# Tuning a nanobody against a putative pre-16S rRNA nuclease

The surface this nanobody covers is a largely hydrophobic stretch of strand and loop, together with the helix beside it, where nonpolar and charged side chains mix. It belongs to a bacterial protein described as a putative pre-16S rRNA nuclease. Every structure and outcome here comes from computation, and none has been measured.

Target sequence: MGRILGIDYGEKRVGIAITNPLNIPMPLETVSSDRIMHRIEELLNEYEIDLIVVGNPMEGKRREMVERFIEKLKSNVKVKVVEWDESFTSRRAEEVMRKMKKKPSKDRGAVDRIAASIILEEYLSSN

Starting nanobody: QVQLVESGGGSVQAGGSLRLSCAASGVDNMLVVMGWFRQAPGKQREFVAAINVVGGKTYYADSVKGRFTITRDNAKNTMYLQMDSLKPEDTAVYYCNAFIWLPPGRIYAYWGQGTQVTVSS

Predicted complex (target, then binder):
Amino acid sequence: MGRILGIDYGEKRVGIAITNPLNIPMPLETVSSDRIMHRIEELLNEYEIDLIVVGNPMEGKRREMVERFIEKLKSNVKVKVVEWDESFTSRRAEEVMRKMKKKPSKDRGAVDRIAASIILEEYLSSN
Amino acid sequence: QVQLVESGGGSVQAGGSLRLSCAASGVDNMLVVMGWFRQAPGKQREFVAAINVVGGKTYYADSVKGRFTITRDNAKNTMYLQMDSLKPEDTAVYYCNAFIWLPPGRIYAYWGQGTQVTVSS
């Protein structure tokens, strides 16, 4: 059974999540947006990936940017790429981090990769 | 040096209850998924329950839904499995499992040594 990638695409940073062998989403990493295509190629070579789920904000200013990323991704990879509505995922990611922030650690990209994990979790719960 | 320490296994009669614990150390807030698997004699290891540290969502095998409850204490990095209404079919070695995110972007799986649960008729 193959893995599923979740992508939270942003102007400067991209959050990545992946399913574990139990099909449970986990935050994986955050990369710069100019490196995302190369990183996805590396992940496709490292893992057996059956599907990439990309969060697509149905409202707001970055919808066109995300749609261009999705088009580029579909033309460059052989695995299936699907969109998922992520209109409130960033707020939910911030709520998750707030509940977890009893520790002194600092991680600027954590919101992004947690958002990607929430995108995957919502997708899998609906399908 | 990640370590998973299980406790709470033992013997009970059918209909009884047990509570398993799994304490994770050496994880420094990098823990992302914790769960339980079990292996009965002559059978393959099977999934029992899991909890996603991100958001706290729980997952259960169909065979234990409604009887087992997984919870987690974030402050202690400890996971619990409350097992109620136990059946002889629940007899197995129960293994704690954890997935831990480590830089640079690698996820590692760790396993405990297992704890025996025996349910008598």

Residues are numbered sequentially along each chain, without an antibody numbering scheme. Each mutant is built on the working design, the best one so far, and is compared with it.

## 1. W101L

The binder's W101, in CDR3, lies against target L28 and R113 and forms a hydrogen bond to the L28 backbone. What happens when a smaller leucine takes its place?

The mutant is predicted to bind better, and it becomes the working design. L101 keeps only the contact with target L28, so the lost contacts do not explain the gain. Perhaps leucine is simply easier to accommodate here than a rigid indole ring.

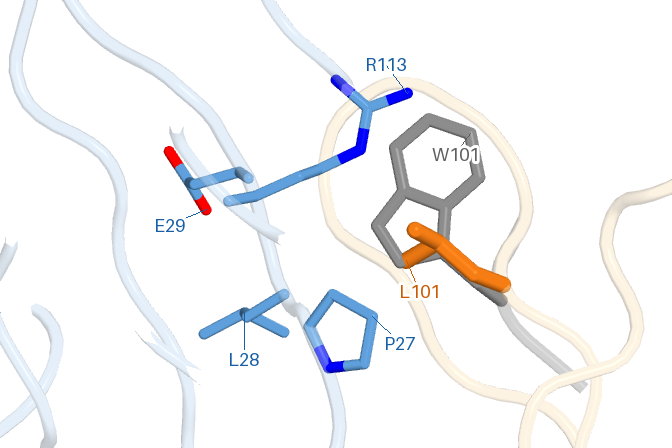
The W101L swap beside target P27, L28, E29 and R113, with the old side chain in gray, the new one in orange and target residues in blue. Only one of the repeated predictions is pictured each time, with dashes for its possible hydrogen bonds; a bond that most other predictions lack is treated as absent in the text.

## 2. K57I

In CDR2, the binder's K57 runs alongside target E121 and donates a hydrogen bond to target S125. Can a nonpolar isoleucine do this job?

The predicted effect is negative, so lysine stays. I57 still touches E121 but cannot bond to S125. It also removes a positive charge from beside an acidic residue, which may be the greater cost.

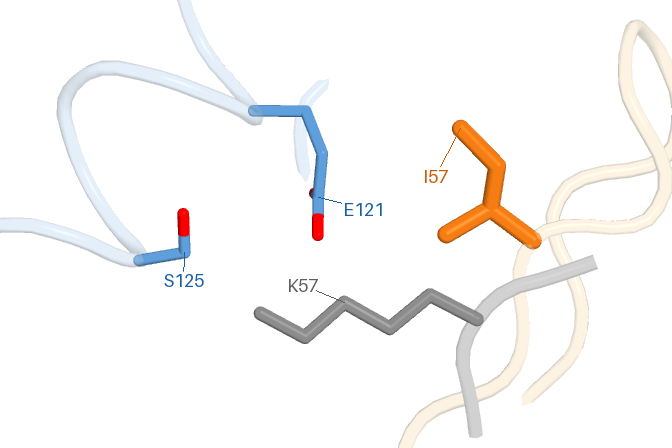
The K57I swap with target E121 and S125.

## 3. K57E+P104G

This mutant reverses the charge of binder K57, the neighbor of target E121 and S125. It also replaces P104 in CDR3, which only grazes target E29, with a flexible glycine. How does the pair fare?

It is predicted to bind far worse and is dropped. No reliable binding arrangement emerges, so there are no new contacts to read. Repulsion between binder E57 and target E121 is plausible, but a loosened CDR3 could also contribute.

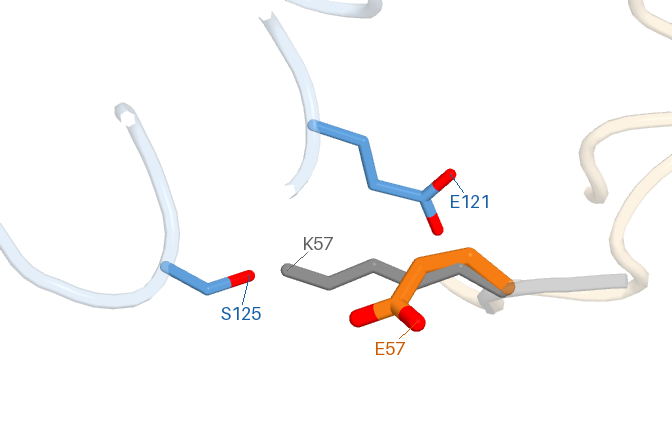
The K57E swap, laid onto the earlier design's pose, with target E121 and S125.

## 4. G55L

The binder's G55, in CDR2, has no side chain and makes no lasting contact with the target. Is there room for a leucine?

This swap is predicted to be helpful and is carried forward. L55 settles against S117, I118 and E121 on the target helix, while binder K57 gains a salt bridge to E121. The leucine probably covers surface that glycine left bare, and it may help position the nearby lysine.

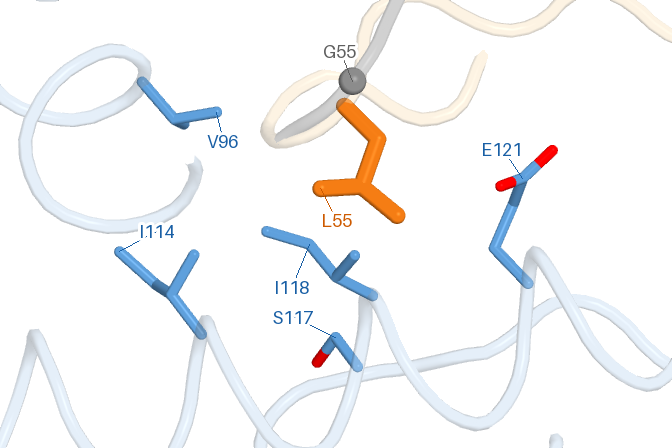
The G55L swap among target V96, I114, S117, I118 and E121.

## 5. V32L

In CDR1, the binder's V32 rests on target M26 and P27. What does lengthening it by one carbon do?

Binding is predicted to improve, and L32 joins the working design. It touches the same residues as valine did, while binder L101 loses its contact with target L28. The contacts alone do not account for the gain, though leucine may fit more snugly over the nonpolar methionine and proline.

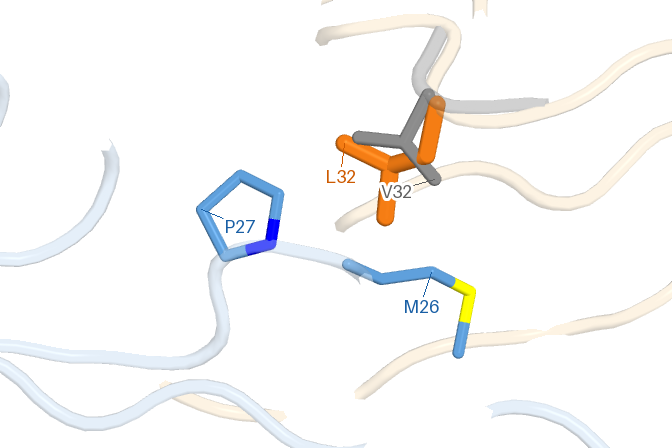
The V32L swap with target M26 and P27.

## 6. K57R+F99E

Binder K57 now has a salt bridge to target E121 as well as its hydrogen bond to S125. Binder F99, in CDR3, lies over target N20, P21 and M26. What follows from putting arginine at the first site and glutamate at the second?

Together the swaps are predicted to bind better, and both are kept. E99 forms a hydrogen bond to target N20 and stays against M26. R57 still touches E121, though without the salt bridge or the bond to S125. Elsewhere, binder N29 reaches target K102, and binder F37 leaves target L22.

The new bond to N20 may help, but neither swap is tested alone, so neither can take the credit. At position 57, the mutants are consistent with positive charge mattering more than any particular bond.

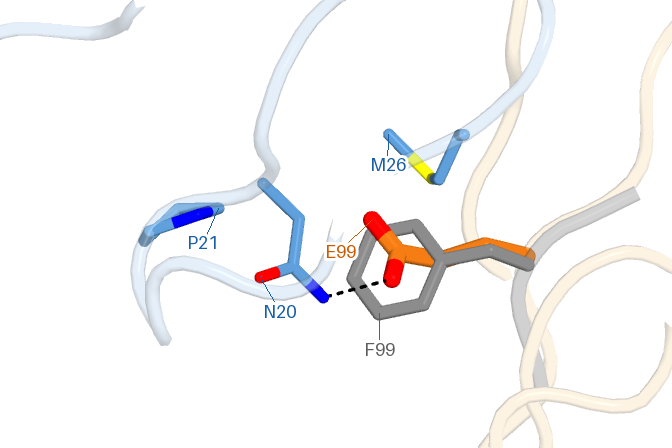
The F99E swap with target N20, P21 and M26.

## 7. N52Y

The binder's N52, in CDR2, touches target I24 and forms a hydrogen bond to the backbone of P25. Can tyrosine, also a hydrogen bond donor, stand in for it?

The predicted effect is strongly negative, and asparagine remains. The mutant finds no dependable position on the target. A backbone hydrogen bond needs the right distance and angle, and tyrosine probably carries its donor too far out while crowding the site with its ring.

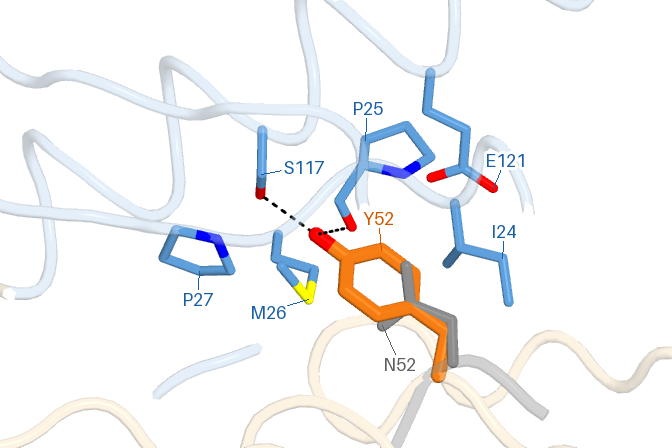
The N52Y swap with target I24, P25, M26, P27, S117 and E121.

## 8. L55Q

In the working design, binder L55 sits among target V96, S117, I118 and E121. With both polar and nonpolar neighbors on offer, how does glutamine compare?

It is predicted to bind much worse, so leucine stays. Q55 keeps touching V96 and forms hydrogen bonds to S117 and E121, and binder R57 gains a salt bridge to E121. However, Q55 loses target I118, and binder N52 loses target I24.

Nonpolar coverage seems to be worth more here than extra polar bonds. Polar groups must give up their bonds to water on entering an interface, so a new hydrogen bond need not bring a net gain.

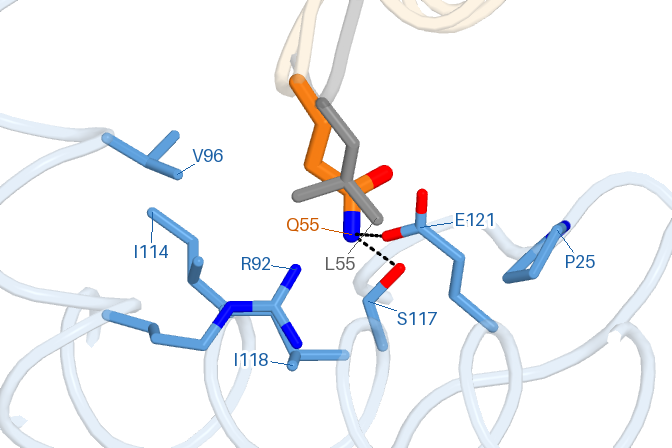
The L55Q swap with target P25, R92, V96, I114, S117, I118 and E121.

## 9. N29Y+V33L

Both swaps fall in CDR1, where binder N29 touches target K102 and binder V33 spans target I24 and M26. What do larger side chains bring?

The mutant is predicted to bind worse and is set aside. Y29 trades K102 for hydrogen bonds to target D107 and R113. L33 keeps I24 but loses M26, and binder E99 no longer rests against target N20. Looser packing along the strand may outweigh the new bonds, although the two swaps cannot be judged separately.

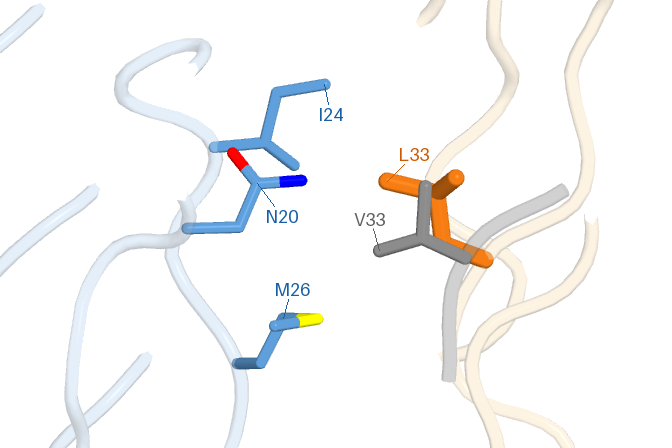
The V33L swap with target N20, I24 and M26.

## 10. V54I

The binder's V54, in CDR2, contacts target P27 and I114. Isoleucine keeps its branched shape and adds a carbon, so does anything change?

The swap is predicted to be harmless, with no clear benefit, and the working design keeps valine. I54 holds the same partners and also reaches target M100, while binder N29 loses target K102. These small changes may offset each other.

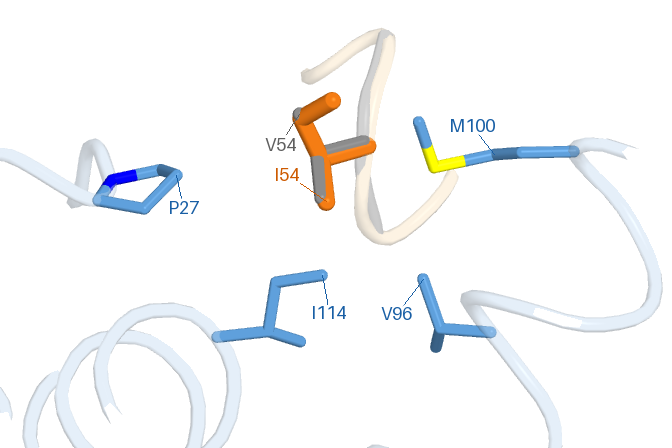
The V54I swap with target P27, V96, M100 and I114.

## 11. V54W

Binder V54, still beside target P27 and I114, now becomes tryptophan. How does the site respond to the largest side chain?

This swap is predicted to be harmful and is not kept. W54 retains I114 and spreads over target V96, M97, M100 and K102, but it leaves P27. Since valine and isoleucine both keep that contact and fare alike, the site probably suits a compact side chain that can stay near the strand.

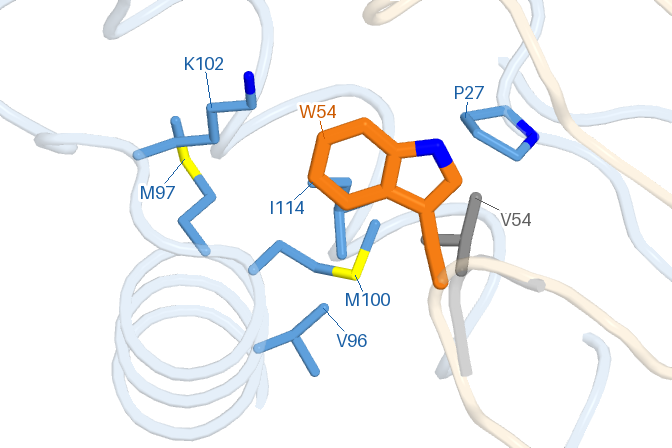
The V54W swap with target P27, V96, M97, M100, K102 and I114.

## 12. N29L+V33I

Here binder N29, next to target K102, becomes leucine, and binder V33, on target I24 and M26, becomes isoleucine. What comes of making both more hydrophobic?

Predicted binding is far worse, and the working design is unchanged. L29 still touches K102, while I33 keeps its partners and adds target N20. These contacts offer no clear explanation. Crowding at position 33 or the loss of a polar group at 29 could be responsible, but no mutant separates them.

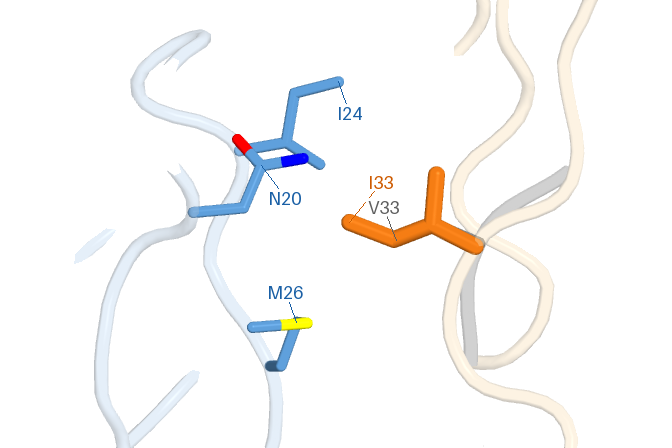
The V33I swap with target N20, I24 and M26.

## 13. Y59R

The binder's Y59, in CDR2, leans on target I24. How does a long, charged arginine compare with the aromatic ring?

The swap is predicted to be very harmful, so tyrosine remains. R59 still touches I24 and even adds a hydrogen bond to the backbone of target L22. A likely reading is that the ring covers this hydrophobic spot better, and that the bond does not repay the cost of placing a charge there.

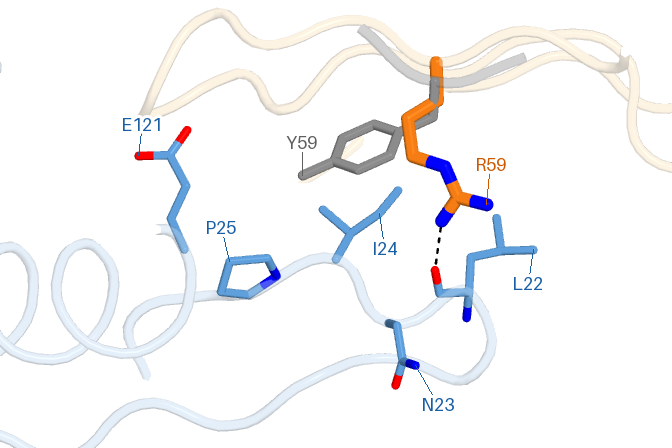
The Y59R swap with target L22, N23, I24, P25 and E121.

## 14. L32M+Y59D

Binder L32, over target M26 and P27, becomes a flexible methionine. Binder Y59, against target I24, becomes a short, acidic aspartate. What is the combined result?

The mutant is predicted to bind much worse and is discarded, with no trustworthy model of the complex to inspect. Losing the ring at position 59 is a reasonable suspect given the arginine result, but the methionine's part is unknown.

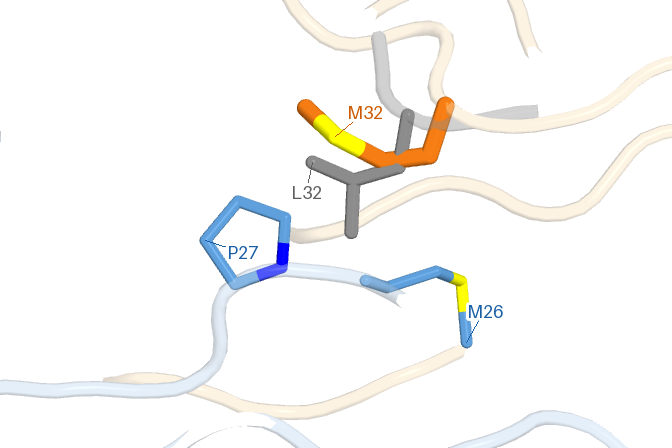
The L32M swap with target M26 and P27.

## 15. I107W

In CDR3, the binder's I107 sits against target M26 and L28. What happens when tryptophan offers this nonpolar patch a broader surface?

The predicted effect is large and negative, and isoleucine stays. W107 keeps both partners and adds target I18, so no lost contact explains the drop. The bulky ring may strain the fit of the loop against the strand.

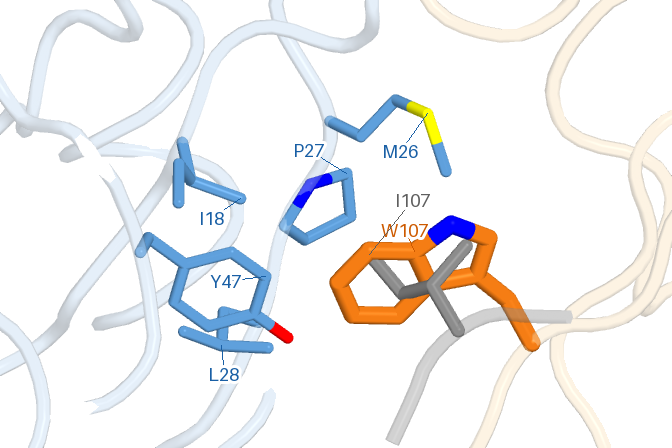
The I107W swap with target I18, M26, P27, L28 and Y47.

## What this target wants from a binder

The best design overall carries V32L+G55L+K57R+F99E+W101L. It is predicted to bind far better than the starting nanobody, and its interface is modelled with confidence.

Final sequence: QVQLVESGGGSVQAGGSLRLSCAASGVDNMLLVMGWFRQAPGKQREFVAAINVVLGRTYYADSVKGRFTITRDNAKNTMYLQMDSLKPEDTAVYYCNAEILLPPGRIYAYWGQGTQVTVSS

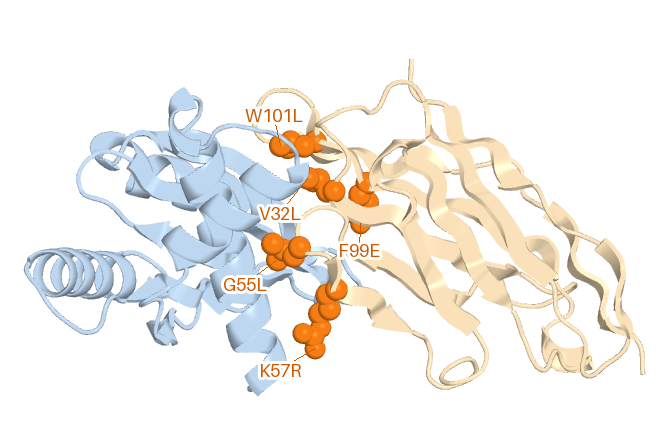
The whole final complex, with the target in pale blue, the binder in pale orange and the side chains that differ from the start as orange spheres.

Along the target's stretch from L22 to L28, the predictions favor close nonpolar coverage. Binder L32, V33 and I107 gather around target M26, binder L101 meets target L28, and aromatic binder residues F47 and Y59 cover target L22 and I24. A short polar side chain at binder position 52 supplies the hydrogen bond to the target's P25 backbone.

Toward the target helix, the predictions favor valine or isoleucine at binder position 54, leucine at 55 and a positive residue at 57, near target E121. Glutamate at binder position 99 fits beside target N20, though its support comes only from a paired swap.

The predictions argue against large rings at binder positions 52, 54, 101 and 107, glutamine at 55, removing the positive charge at 57 and introducing a charge at 59. Changing 29 and 33 together is also disfavored in both forms tried. On this surface, well-fitted side chains of moderate size tend to do more for predicted binding than added bulk or extra hydrogen bonds.